A binder for this site on a bacterial XRE family transcriptional regulator must cover exposed aliphatic and aromatic side chains while accommodating the charged and polar groups among them. Burying nonpolar surface is generally favorable, but stripping water from a charge is costly unless a partner replaces it.

The target sequence is: MSSIGDYLRLLRTKRNLSLNDVFNSTGITTTRLNRIELGQVNEPSPLVLKKLSELYQVDLIKLYKMAGYLEDKDIGERVVPFSNYEILDNEECEYIQNTIDFFIRKNHR

The starting design, a minibinder of 64 residues, is: MLEEFRRKLRAALKKGNYSFDEKIELAHDYYLAAREAAGIGDDDEDSALDVEIFRIAIEVVREV

Co-folded model of the target and the binder:
Amino acid sequence: MSSIGDYLRLLRTKRNLSLNDVFNSTGITTTRLNRIELGQVNEPSPLVLKKLSELYQVDLIKLYKMAGYLEDKDIGERVVPFSNYEILDNEECEYIQNTIDFFIRKNHR
Amino acid sequence: MLEEFRRKLRAALKKGNYSFDEKIELAHDYYLAAREAAGIGDDDEDSALDVEIFRIAIEVVREV
């Protein structure tokens, strides 16, 4: 089982992108991407991961960590207060931002 | 070949005070050049050399 494969599939489907949509944007064939998403590729190419990070607009360093190229100790200080926000769609992000704003108003009197 | 790649990347990383994110971006740039020099195609998913080049790049990032 590849956790990175499941994660990449979630990122794609959450953005309503087909495998063919990704091919048109990146040149990564539908067969290659499908194999990666199904966990059939042990070490996905760093080039493929970079192309996907750019298309999906997600943290490349997170992808490299999930693929086993980097570990927590390599990453050092990063200012990321919580995780999984990149999976959220625009409506879900708005809800979270509104909640943050509400707490800030509450705490600021 | 790979020793030259390692030396070139190390020298490049030492030229500035790069953040970790900047070091990774620089390492990726050098990795791409090394891939091309080795004749690895963009869709060559079976190349163990592709992964090895990048792992060397990460080793260099760790030591700087």

All structures and outcomes here are computed, and none has been checked by experiment. The binder meets the target with its second and third helices and the loop between them. Each trial mutates the best design so far and is judged against it, and only mutations from an improved design are carried forward.

Trial 1 makes D21Q/E25Y/F54D. Binder D21 touches target I61 and pairs with R78, binder E25 pairs with target K50, and binder F54 rests against target P46, Y64 and Y69. Predicted affinity decreases sharply. The model cannot place the variant reliably; a carboxylate facing three rings is a plausible cause, though the acidic partners of R78 and K50 also disappear.

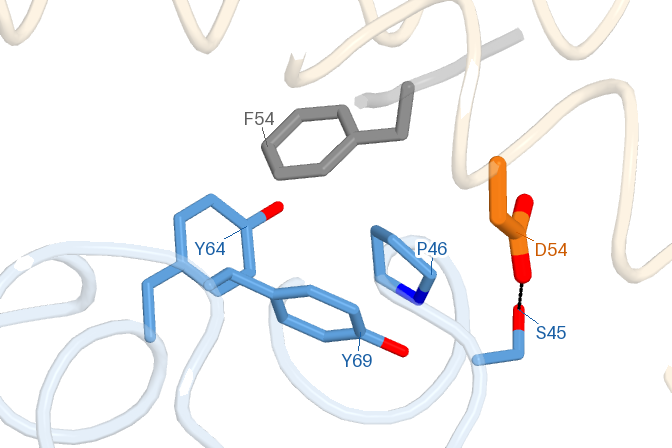
F54D near target S45, P46, Y64 and Y69, with the old side chain gray, the new one orange and target residues blue. Only one of the repeated predictions is pictured each time, with dashes for its possible hydrogen bonds; only those that persist from model to model count as bonds in the text.

Trial 2, Y31I, replaces a tyrosine that lies against target P46 and L47 and hydrogen bonds to S45 and the L47 backbone. The calculation disfavors the change. Isoleucine makes no lasting contact, probably because it lacks both the ring's reach and the hydroxyl.

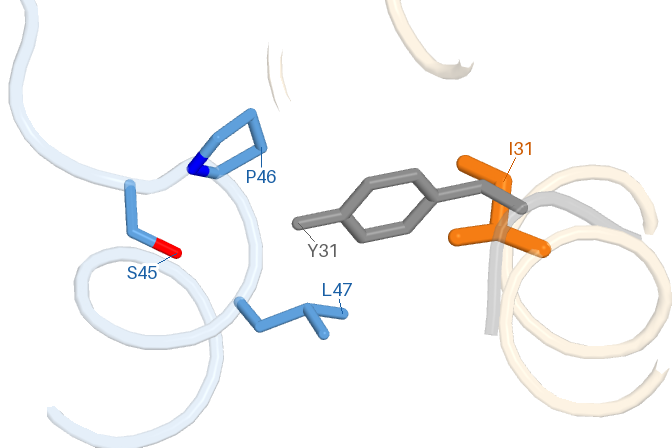
Y31I beside target S45, P46 and L47.

Trial 3 combines H28F/Y31I/D44Q. Besides the same tyrosine, it replaces H28, which touches target K50 and hydrogen bonds to Y64, and loop residue D44, which grazes target R32. The variant is predicted to bind worse. F28 meets target K50 and Y64, and the Q44 backbone bonds to target R32, but I31 is again disengaged, which likely outweighs any gain.

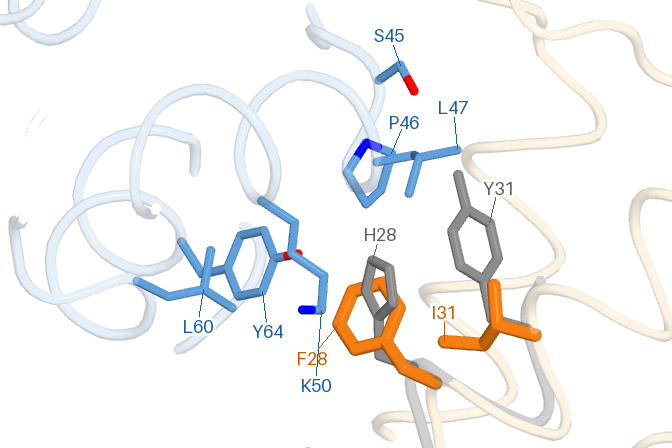
H28F/Y31I with target S45, P46, L47, K50, L60 and Y64.

Trial 4 makes H28F alone, replacing the second-helix histidine next to target K50 and Y64. Predicted affinity increases, and this becomes the best design so far. The hydrogen bond is gone, but F28 covers target L47 and K50, and binder L32 also reaches L47. A nonpolar ring may suit the leucine and the hydrocarbon stem of the lysine.

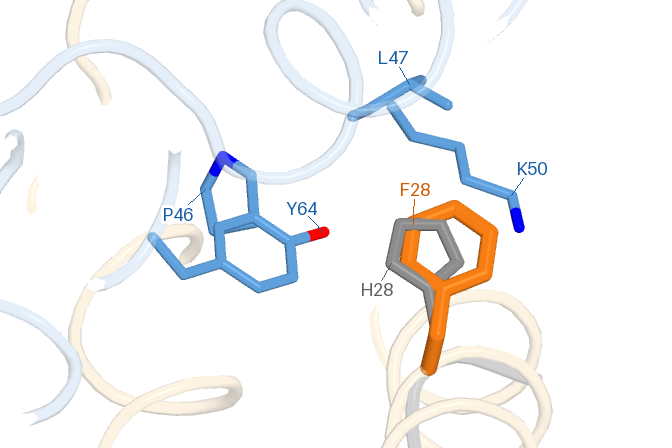
H28F among target P46, L47, K50 and Y64.

Trial 5 introduces E22Q/L26I/D44A. E22 and L26, in the second helix, have no regular partner, while the D44 backbone here bonds to target R32. The score is essentially unchanged. Q22 and I26 stay out of contact, and A44 keeps the bond, which needs no particular side chain.

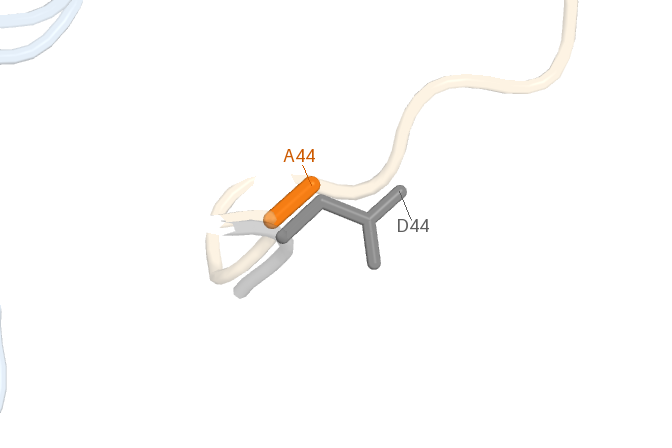
D44A, with no target residue near enough to draw.

Trial 6, D21E/F54M/R62Q, alters the residues paired with target R78 and D74, along with the ring facing target P46, Y64 and Y69. By the model, this variant is far less likely to bind. M54 keeps the same neighbors, but E21 only touches target I61, and Q62 hydrogen bonds to target D74 without a complementary charge. Lost salt bridges and a flexible replacement for the ring could each contribute.

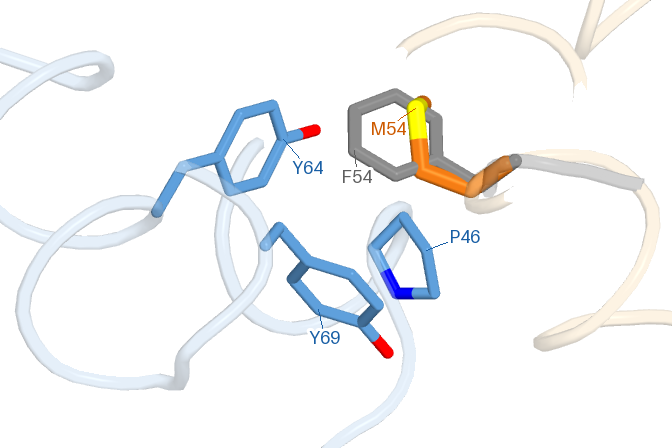
F54M against target P46, Y64 and Y69.

Trial 7 makes F20I/F54V/R62N. Binder F20 nestles among target I61, L70, D74 and I75, while F54 covers the target's proline and tyrosines and R62 pairs with target D74. The calculation strongly disfavors the combination and yields no dependable bound arrangement. All three side chains shrink, so lost reach is a reasonable explanation, but their effects cannot be separated.

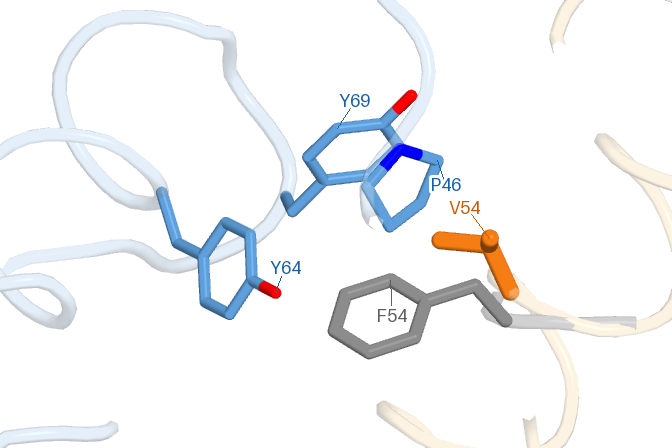
F54V laid onto the earlier design's pose, with target P46, Y64 and Y69.

Trial 8 introduces S47D/D50E/E52R. Of the three original residues, only D50 in the third helix engages the target, through a hydrogen bond to S45. The variant is superior by the score, and all three mutations are carried forward. E50 keeps the bond and also lies against the serine. Its extra methylene may improve the fit, although binder D47 and R52, still without steady contacts, could act through charge or local structure.

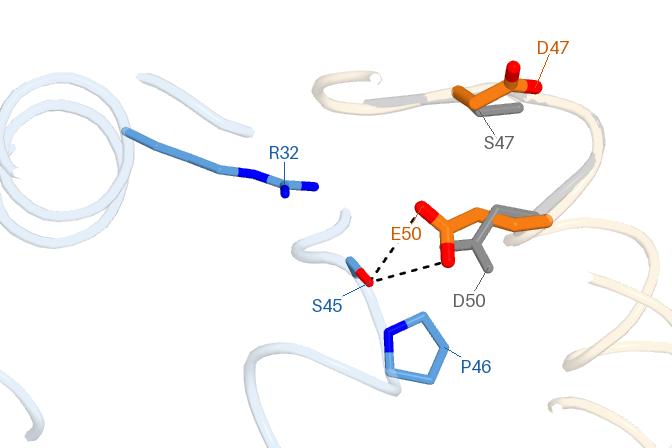
S47D/D50E near target R32, S45 and P46.

Trial 9 tests D44A alone, at a loop aspartate that now only brushes target R32. Predicted affinity holds about level. The A44 backbone bonds to that arginine, and the acidic side chain appears dispensable.

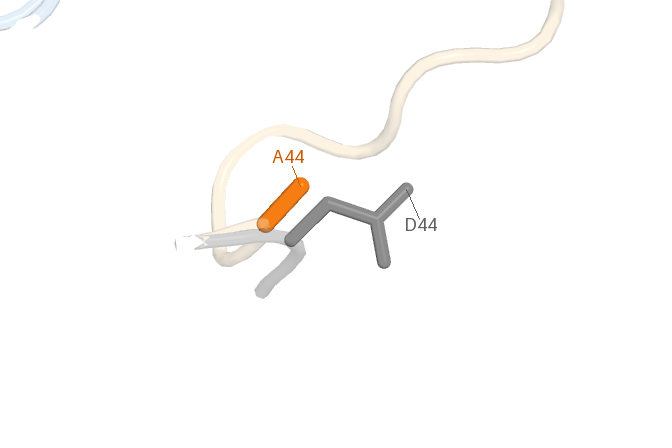
D44A in close-up, with no target residue in drawing range.

Trial 10, F54Y, adds a hydroxyl to the ring seated on target P46, Y64 and Y69. The result is inferior by the score. Y54 retains those neighbors, but binder I24 loses contact with target Y64, suggesting that the added polar bulk disturbs the surrounding packing.

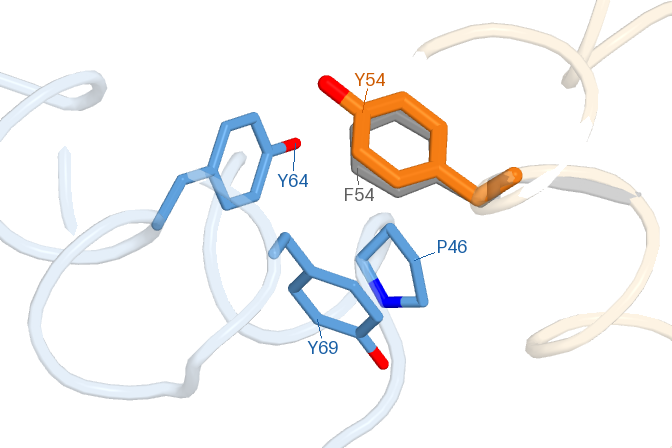
F54Y facing target P46, Y64 and Y69.

Trial 11 makes L26I at a second-helix position with no persistent target contact. The calculation has no clear preference. I26 likewise stays off the interface, and the helix apparently tolerates either isomer.

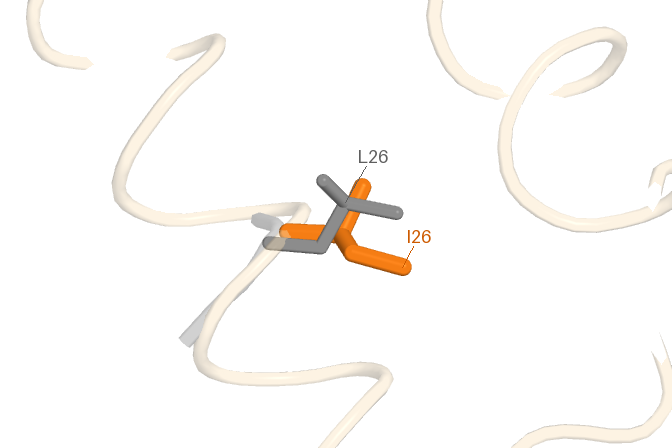
L26I, with no target residue close enough to show.

Trial 12 combines E36R/D44A/I56T. Binder E36 and I56 lack steady partners, and D44 skims target R32. The variant is predicted to bind better and becomes the best design so far. The A44 backbone bonds to target R32, while binder D42 trades its own bond to that arginine for contact with target L47. Since R36 and T56 remain out of contact and D44A alone is neutral, the contacts do not explain the gain.

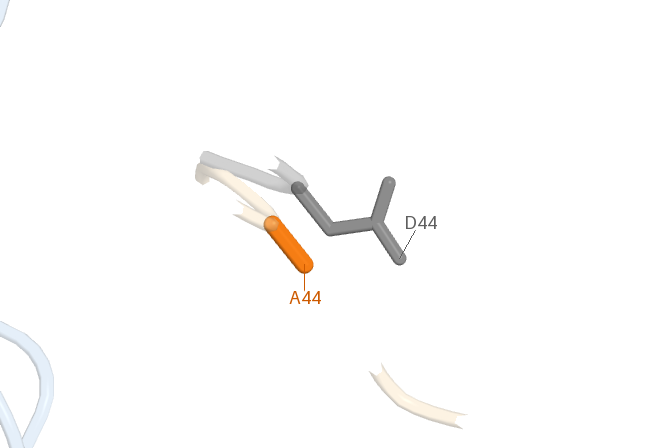
D44A, shown without target residues because none is close enough.

Trial 13, F28Y, modifies the ring lying on target L47 and K50. By the model, binding is about as likely as before. Y28 keeps both contacts, so this position seems to have room for a hydroxyl in a way that position 54 does not.

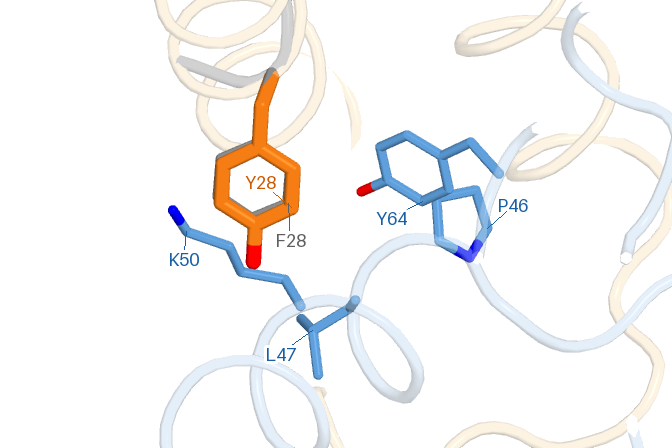
F28Y with target P46, L47, K50 and Y64.

Trial 14 makes F20A/E45D/E50D. Binder F20 contacts target I61, L70, D74 and I75; binder E45 lies along target R32 and pairs with target R35; and E50 holds target S45. Predicted affinity decreases. D45 finds a salt bridge to target R32, contact with V41 and a bond to the S45 backbone, but A20 scarcely reaches the target and D50 keeps only its hydrogen bond. The lost packing probably outweighs the new loop contacts.

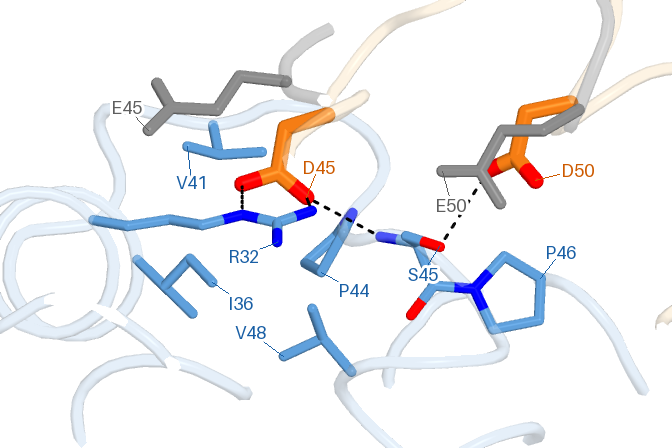
E45D/E50D among target R32, I36, V41, P44, S45, P46 and V48.

Trial 15 introduces F28Y/R35K/D46G. Binder F28 covers target L47 and K50, binder R35 also touches L47, and binder D46 pairs with the target's own R35. The score stays about the same. Y28 preserves the ring contacts, K35 only grazes the leucine, and G46 gives up the salt bridge, which suggests that this loop pairing contributes little.

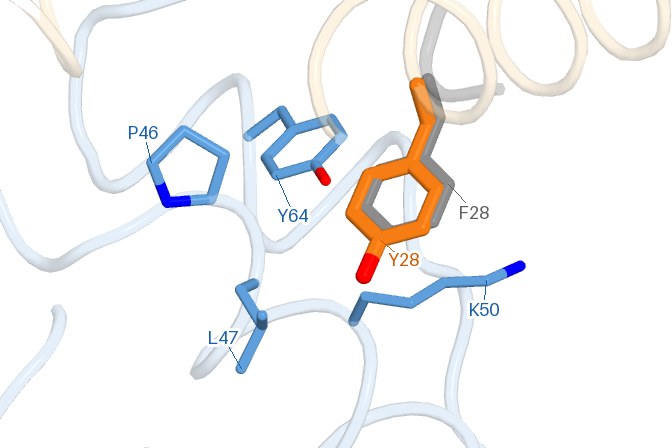
F28Y beside target P46, L47, K50 and Y64.

Trial 16, D21E/Y31I/E50L, changes the aspartate at target I61 and R78, the tyrosine at target P46 and L47, and the glutamate at target S45. The variant is predicted to bind much worse. E21 and I31 both disengage, L50 touches target P46 but cannot hydrogen bond to the serine, and binder I24 leaves target Y64 and L70. The other two mutations likely compound the cost seen for Y31I alone.

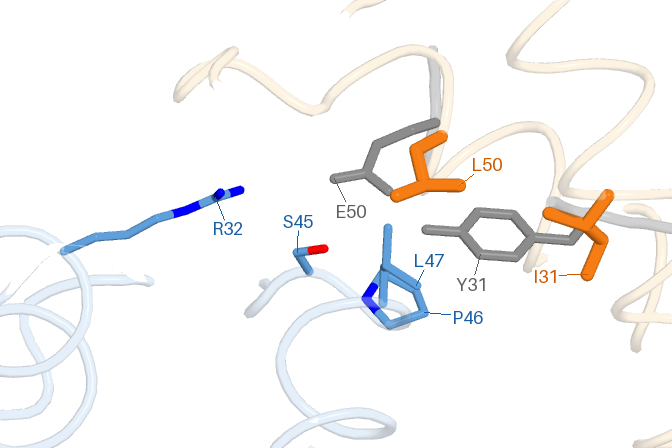
Y31I/E50L near target R32, S45, P46 and L47.

Trial 17 makes F28E/L32P/F54A. Binder F28 and L32 share target L47, F28 also meets K50, and F54 sits on target P46, Y64 and Y69. The design is far inferior by the score, and no reliable complex emerges. Removing two rings strips away nonpolar surface, and proline may also distort the second helix.

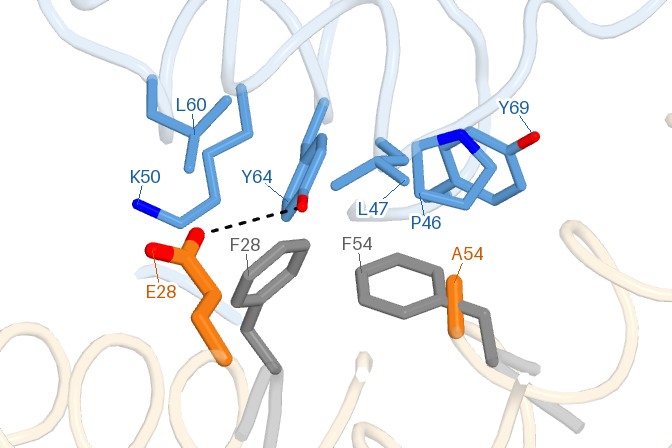
F28E/F54A with target P46, L47, K50, L60, Y64 and Y69.

Trial 18 combines K15A/F28H/R35M. K15, in the first helix, has no steady target partner, whereas binder F28 and R35 both touch target L47. Predicted affinity is little changed. M35 barely reaches the leucine, but H28 contacts target L47 and K50 and regains its bond to Y64. The advantage of phenylalanine in trial 4 may therefore depend on context, or be offset here by the other mutations.

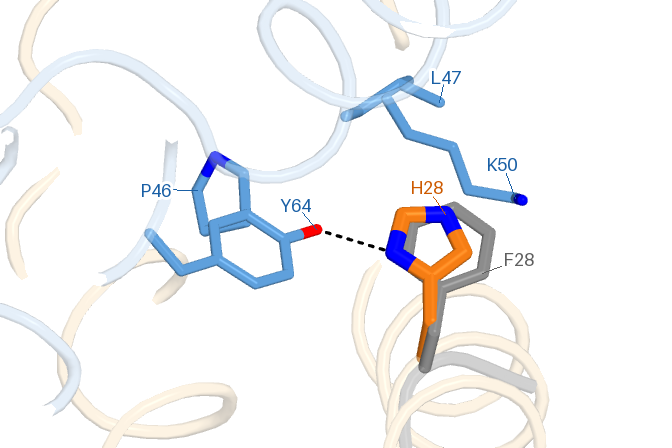
F28H among target P46, L47, K50 and Y64.

Trial 19, F54L, puts an aliphatic side chain in place of the ring on target P46, Y64 and Y69. The calculation disfavors it heavily. L54 touches the same residues, yet binder I24 loses target Y64 and L70, and binder R55 loses its bond to the target G68 backbone. Hydrophobicity alone seems insufficient, and the flat phenyl ring may set the spacing for neighboring contacts.

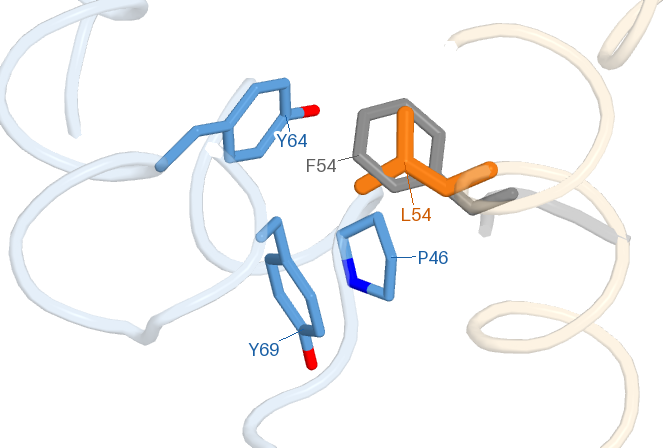
F54L against target P46, Y64 and Y69.

The best design overall comes from trial 12, carries H28F/E36R/D44A/S47D/D50E/E52R/I56T, and is predicted to bind far better than the start, with a confidently modelled interface.

Its sequence is: MLEEFRRKLRAALKKGNYSFDEKIELAFDYYLAARRAAGIGDDAEDDALEVRIFRTAIEVVREV

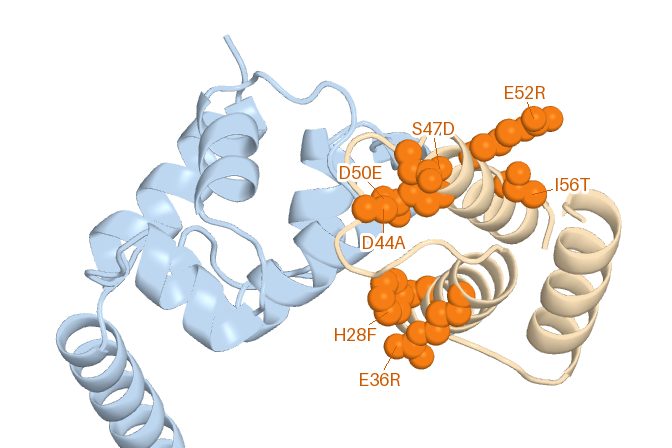
The final complex, with the target pale blue, the binder pale orange and side chains that differ from the start as orange spheres.

The predictions favor a binder with an aromatic core to its interface. The clearest preferences are phenylalanine at binder position 54, against target P46, Y64 and Y69, and tyrosine at 31, which covers target P46 and L47 and bonds to the L47 backbone. Position 28 accepts phenylalanine or tyrosine, and histidine in at least one context. Binder F20, I24 and I58 cover the nonpolar stretch around target L70, although F20 is changed only in combinations and the other two are untested.

Around this core, the favored designs keep binder D21 opposite target R78, E45 opposite target R35, E50 at target S45, R55 opposite target E43 and R62 opposite target D74, though no trial isolates these pairings. Loop position 44 bonds through its backbone and can be as small as alanine. The calculations argue against replacing F54, even with leucine or tyrosine, against shortening Y31 to isoleucine, and against combinations that remove several rings or polar partners at once or put proline in the second helix.